Side-chain swaps in a minibinder for a Caerostris extrusa protein

A site made of β-strands and flanking helices poses a double chemical problem: its backbone groups need hydrogen-bond partners, while its nonpolar side chains need shelter from water. The target here, an endonuclease/exonuclease/phosphatase domain-containing protein from Caerostris extrusa, presented such a site to an 88-residue minibinder. All structures and binding outcomes described here came from computational prediction, not measurement.

Target sequence: MFSTPNRRSLQNLHSLRIGCWNACGLRRQFDEVIQFVTDHDIDIFLIQETFLQPGRTPNIPNFSLYKNDRISINSRRTSGGTCIYVKKALVHYQIPTPELESTEATIINLNIGNKNQITFISIYCKTHHRFNTNDINKLLNVNRYVIIQRNTCSVE

Starting binder: MSEKDINLVVFIAISEDGKKRAVVGPTSKKSKMVVELKNGEELPIRAYKVDPDKEEDPEEKKEFVEEFVEFLEEELGYEVEVLELEEE

In silico complex, binder last:
């Protein structure tokens, strides 16, 4: 770590900055979200309860958006949903979300260089069960290094 | 008191040295962890929570973290470390 520290200290090796938010409606405060991303130089932003319809892709400049939206045909249902914003400059790809019983998730794998990778999961669990064993086990086994971020909802 | 949201950031890193390990970081305004990469390098990860502690019950949050740690250890077989959070 001493002959070429600047090459190894490209933005992926200095630090990775993660934003975490249970939005309860992503669109309502979106301008403030963009300011937050800028102020903290966020690389990956994990969000739950997005309340997005499939055709809605709120833009954060220089970020790619990956979503898992809950919808039904002709419904105004705006509950649930997860998403992840990832800086376009980061080498990444989406992992398809496995079939889950009661959990919503968006999954992104980030390549850090030198064959290192970290998988990020934005996860939302329905309140009637805080932890679905089958779902969590599936999610934690999608890759070797996994980071999840979640919140809990109010008690029913 | 049935309507408070508990916002947590849970960091899990699973190593392949024969043991499943997890690191759980309770949410605050800022949290930090370090992930050990394959080449022995360390990657600092900093988590920033939007509107931390808004309508959170600290005791309920602690109970949830303890429940999640127990779940990871007993149901899934992870060796769990809980982060001590530092302000930043």

In the starting model, the binder's first and fourth strands paired with target strands, and its helix lay across the target's F131, I136 and L140. Each candidate was made from the best design so far and compared with it.

(1) The first candidate swapped K to R at position 4 and E to Y at position 16, both in loops. The lysine had made a backbone hydrogen bond to target S154, and the glutamate a salt bridge with target R144. Computed binding hardly moved. The arginine only grazed the target, while the tyrosine rested on target Y145, perhaps offsetting the lost polar contacts.

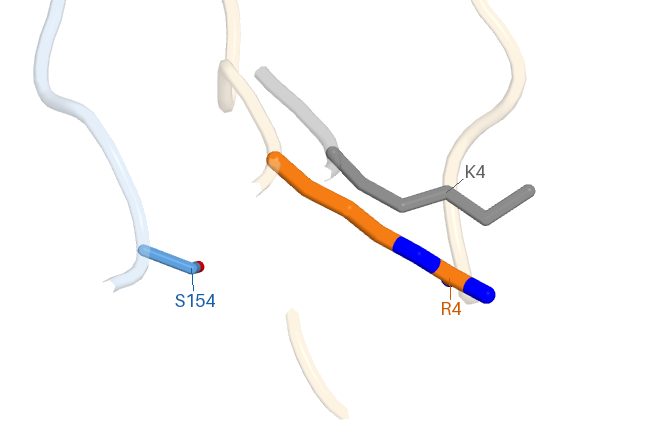
K to R at position 4 near target S154, with the old side chain gray, the new one orange and the target blue. Throughout, dashed lines are the polar contacts of just the one model drawn; the text goes by what most predictions agree on, which may be fewer bonds.

(2) I to L at position 45, in the fourth strand, came with E to D at position 67, in the helix. The isoleucine had lain against target I18, and the glutamate had brushed target R130 and F131. The predicted effect was neutral. The leucine also reached target L16 and the aspartate formed a salt bridge with target R130, so added contacts did not guarantee a gain.

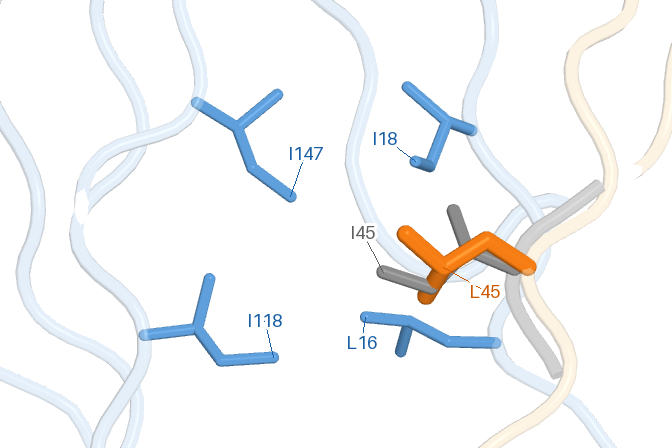
I to L at position 45, among target L16, I18, I118 and I147.

(3) The first strand received N to D at position 7 and I to L at position 14. The asparagine had rested on target N151, while the isoleucine had skimmed target R144 and Y145. Computed binding went down. The binder shifted, and neither new residue held a steady contact. Placing a charge in the interface may have been costly, but either swap could have been responsible.

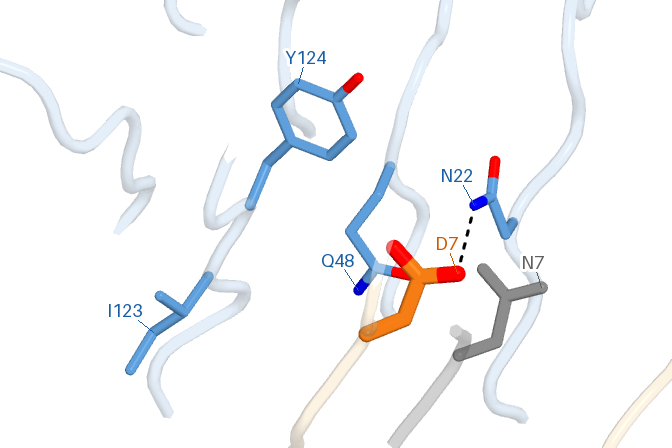
N to D at position 7, with the old binder overlaid on the new pose near target N22, Q48, I123 and Y124.

(4) V to F at position 50 altered a loop residue that paired with the backbone of target C20 and touched W21, F36 and F45. Predicted binding stayed level. The ring kept those contacts and reached target E32 and V33, suggesting room for bulk but little need for it.

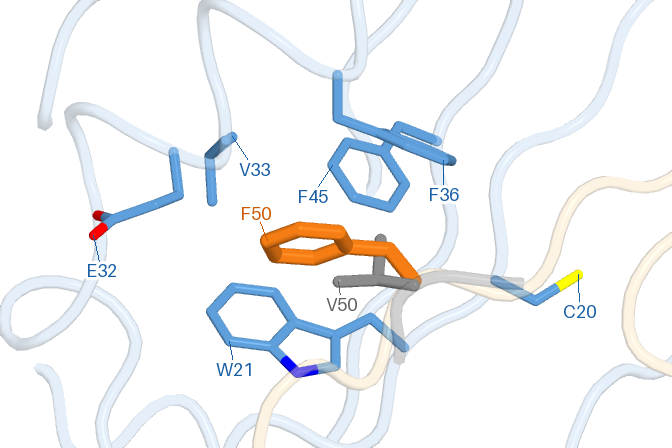
V to F at position 50, with target C20, W21, E32, V33, F36 and F45.

(5) This candidate combined I to A at position 12, in the first strand, with K to R at position 49, in the fourth. The isoleucine had leaned on target L140, and the lysine had scarcely met target C20 and F36. The predicted effect was positive, and both swaps entered the best design so far. The alanine paired with the backbone of target V146, binder A47 met target I18, and the arginine stayed peripheral. A smaller side chain may have let the strands draw together, although neither swap was tested alone.

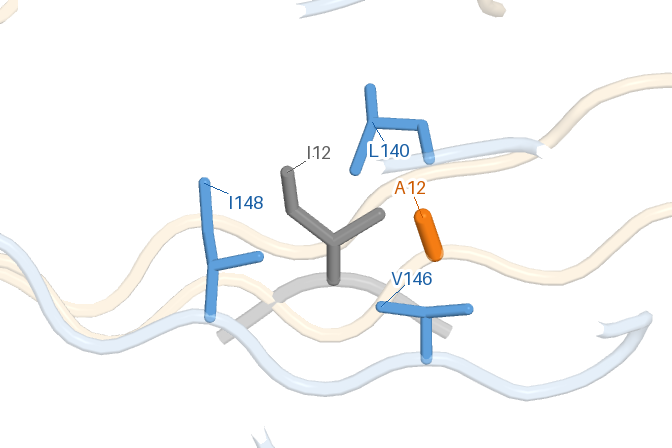
I to A at position 12, beside target L140, V146 and I148.

(6) F to L at position 11 accompanied I to V at position 14. The phenylalanine had covered target Y145 and I147, and the isoleucine by now hydrogen-bonded through its backbone to target R144. Computed binding fell. The valine preserved that bonding, but the leucine lost target Y145, so reduced aromatic packing was a plausible cause.

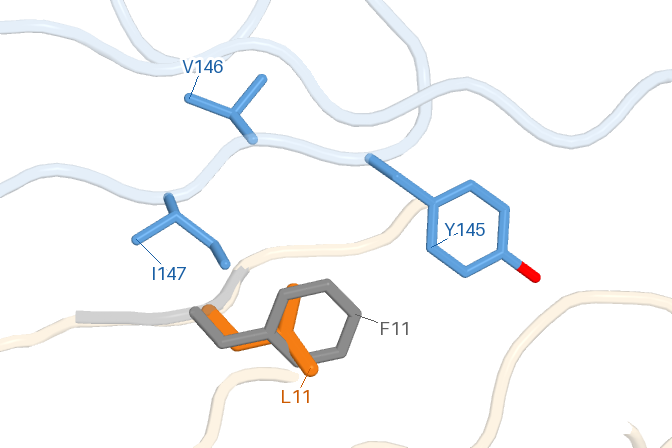
F to L at position 11, facing target Y145, V146 and I147.

(7) V to P at position 10 changed a first-strand residue paired with the backbone of target I148. The predicted effect was negative. That pairing disappeared, as did those of binder L8 with target R150 and binder I14 with target R144. Proline lacks an amide hydrogen and restricts the backbone, which probably disturbed the strand on both sides.

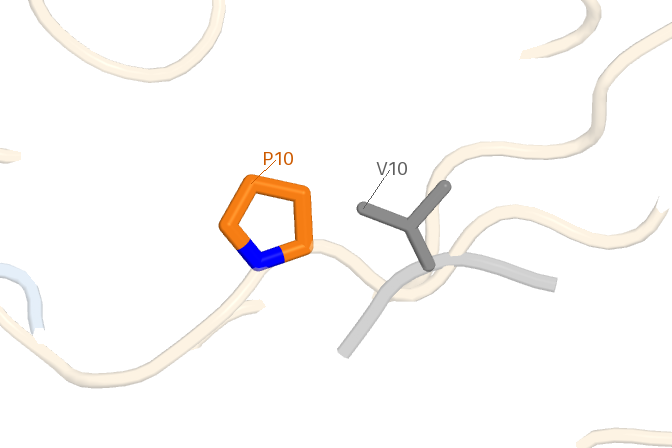
V to P at position 10, with the old binder overlaid on the new pose.

(8) Next came N to Q at position 7 and S to A at position 15. The asparagine had hydrogen-bonded to target Q149 and N151, and the serine's backbone to target R144. Computed binding was essentially unchanged. The glutamine still bonded to target Q149 and the alanine retained the backbone bond, suggesting that the serine hydroxyl was dispensable.

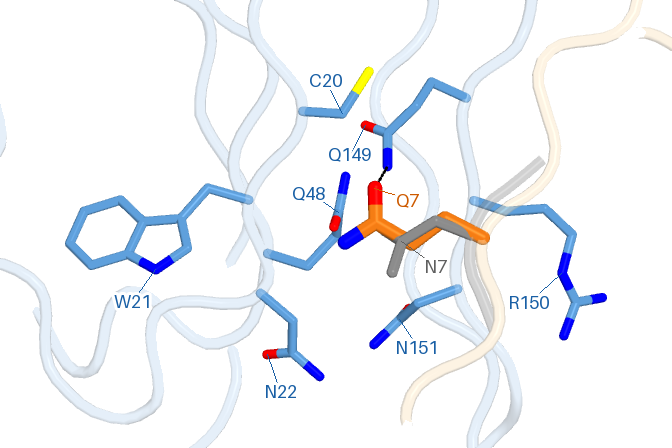
N to Q at position 7, with target residues including C20, Q149 and N151.

(9) I to P at position 6 replaced a residue paired with the backbone of target T152. Little changed in predicted binding. The proline lost the pairing and made only glancing contact. Unlike position 10, this position lay at the start of the strand, where fraying probably cost less.

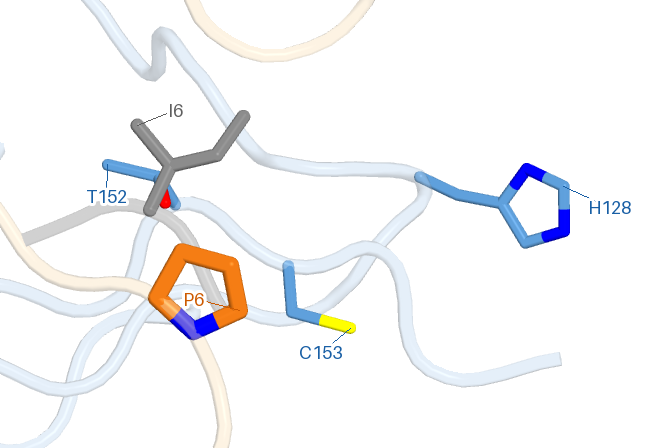
I to P at position 6, near target H128, T152 and C153.

(10) I to Y at position 14 was a lone swap where the binder's backbone bonded to target R144. Computed binding dropped. The tyrosine lost that bonding, and binder F11 came away from target Y145, as though the larger ring had pried this end of the strand loose.

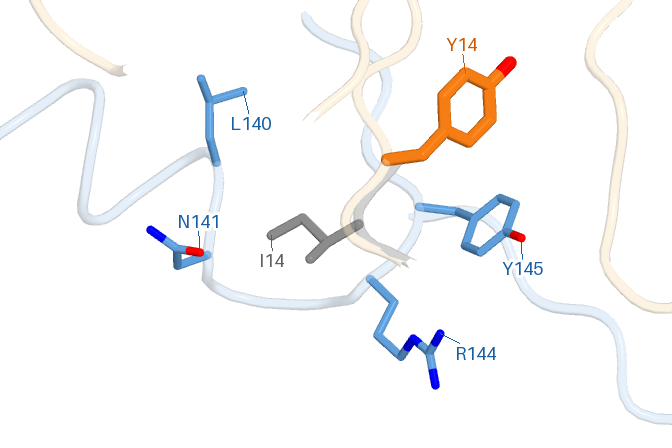
I to Y at position 14, with target L140, N141, R144 and Y145.

(11) I to V at position 14 was combined with Y to G at position 78, in a loop. The isoleucine had bonded to target R144, and the tyrosine had covered target L140. The predicted effect was negative. The binder moved, the valine lost the backbone bonding, and the glycine found no lasting partner. Since valine had kept that bonding in candidate 6, removing the ring probably contributed to the movement.

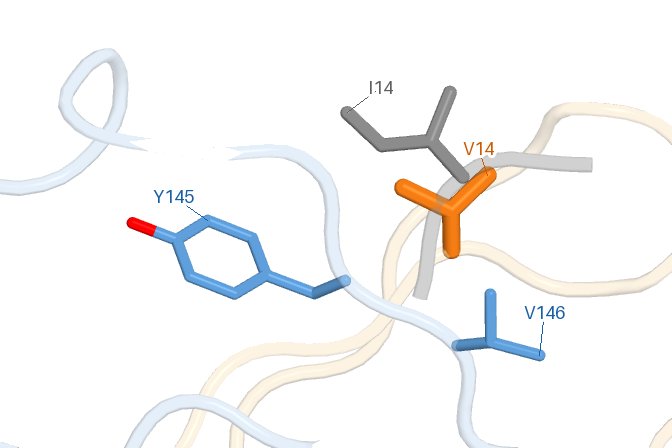
I to V at position 14, with the old binder overlaid on the new pose beside target Y145 and V146.

(12) A to V at position 12 came with F to Y at position 71, in the helix. The alanine had paired with target V146, and the phenylalanine had sat against target F131, T133 and I136. Computed binding went down. The valine added contact with target L140 and the tyrosine bonded to the backbone of target T133, but the binder shifted and lost contacts with target H14, N116 and I118. Extra bulk at either position may have displaced it.

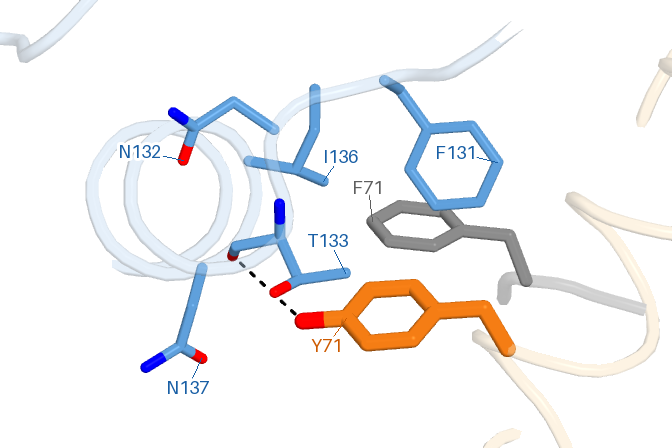
F to Y at position 71, among target F131, N132, T133, I136 and N137.

(13) This candidate carried I to W at position 14 and Y to Q at position 48, in the fourth strand. The isoleucine had bonded to target R144, while the tyrosine had hydrogen-bonded to target R17 and touched F36, H40 and I42. The effect on predicted binding was negative. The tryptophan lay on target Y145, but backbone pairing with target R144 and I148 was lost, and the glutamine gave up target R17 and I42. Either disruption could have explained the result.

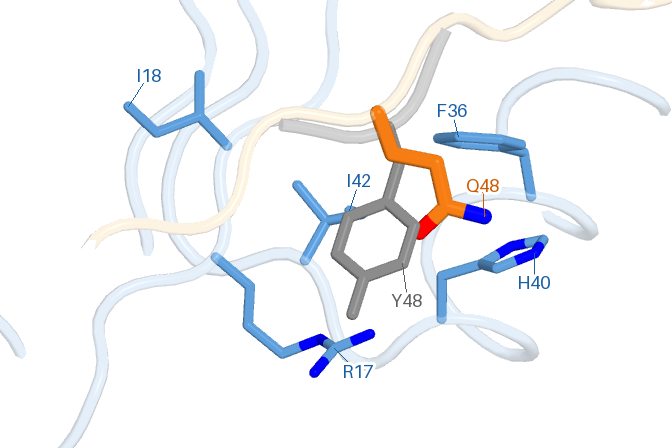
Y to Q at position 48, with target R17, I18, F36, H40 and I42.

(14) The helix received F to V at position 71 and L to Q at position 76. Together, the old residues had covered target F131, T133, I136 and N137. Computed binding went down sharply. The valine retained only target F131 and the glutamine only N137. Both lost target I136, so poorer burial of this largely nonpolar patch was the likely cause.

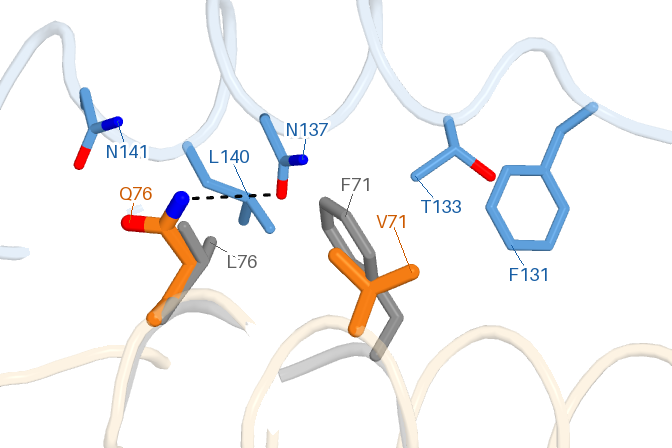
F to V at position 71 and L to Q at position 76, with the old binder overlaid on the new pose near target F131, T133, N137 and L140.

(15) N to S at position 7 shortened the side chain that hydrogen-bonded to target Q149 and N151. Computed binding went up, making this the best design so far. The serine touched its neighbors only lightly, while binder F11 gained contact with target I118. The local contacts did not explain the gain, though a small residue may have let the strand settle better.

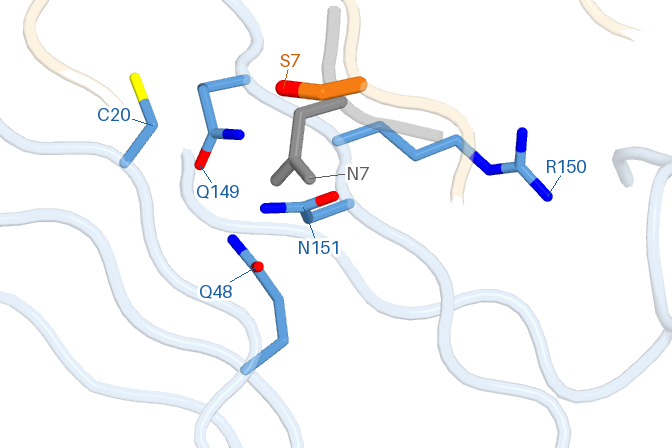
N to S at position 7, near target C20, Q48, Q149, R150 and N151.

(16) I to N at position 14 was paired with R to P at position 49. The isoleucine had bonded to target R144, and the arginine had grazed target C20 and F36. The predicted effect was negative. The asparagine kept the strand pairing and added bonds to the backbone of target L140 and N143, but binder S15 lost its bond to target R144. The proline's contacts remained slight, although it may have strained the fourth strand.

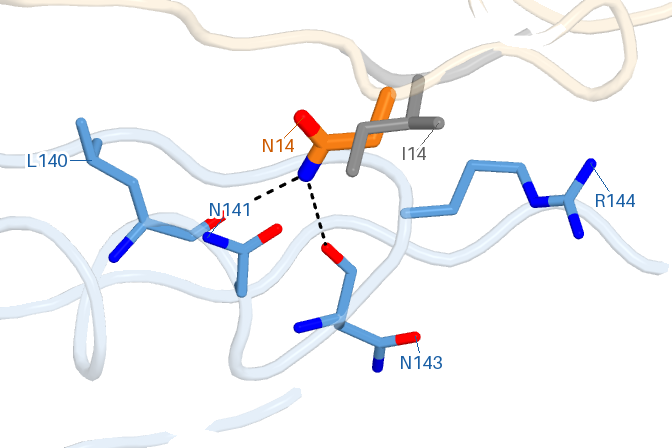
I to N at position 14, beside target L140, N141, N143 and R144.

(17) K to T at position 38 altered a third-strand residue that made a backbone bond to target N116 and lay along target Y145. Computed binding declined. The threonine hydrogen-bonded to target Y145 instead of N116, while binder F11 lost target I118 and binder S15 its bond to target R144. The new bonding apparently did not repay those losses.

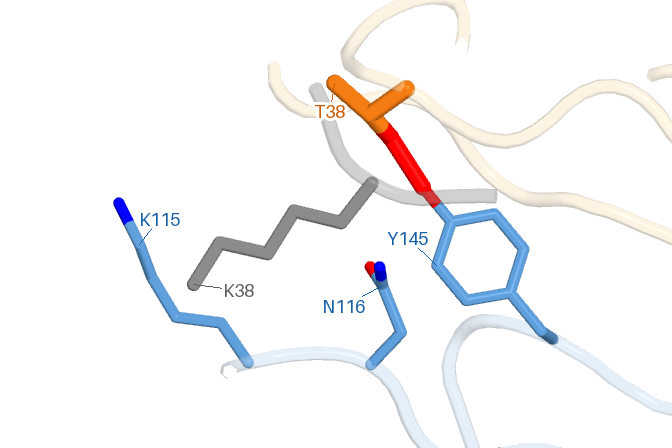
K to T at position 38, with target K115, N116 and Y145.

Candidate 15 was the best overall, with predicted binding far above that of the start. It carried N to S at position 7, I to A at position 12 and K to R at position 49.

Final binder: MSEKDISLVVFAAISEDGKKRAVVGPTSKKSKMVVELKNGEELPIRAYRVDPDKEEDPEEKKEFVEEFVEFLEEELGYEVEVLELEEE

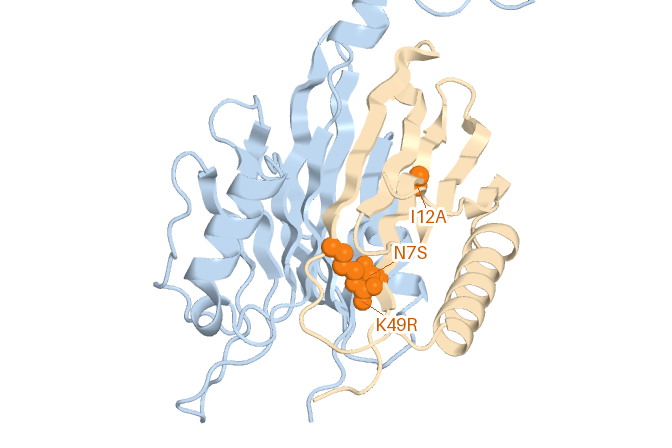
The final complex, with the target pale blue, the binder pale orange and the side chains that differ from the start as orange spheres.

The predictions favored a binder that paired backbones with this target, through binder positions 8, 10, 12 and 14 on one side and 44, 46, 48 and 50 on the other. In the first strand they favored a small, uncharged serine at 7, isoleucine at 14 and, on the evidence of combined swaps, alanine at 12. Combined swaps also pointed to aromatic rings at binder positions 11, 48 and 78, and most strongly to large nonpolar residues at 71 and 76, over the target's helical patch. Binder positions 6, 45 and 50 tolerated the swaps tried. The predictions disfavored proline in the middle of a paired strand, a bulky ring at 14, threonine at 38, and a smaller, more polar contact face on the binder's helix.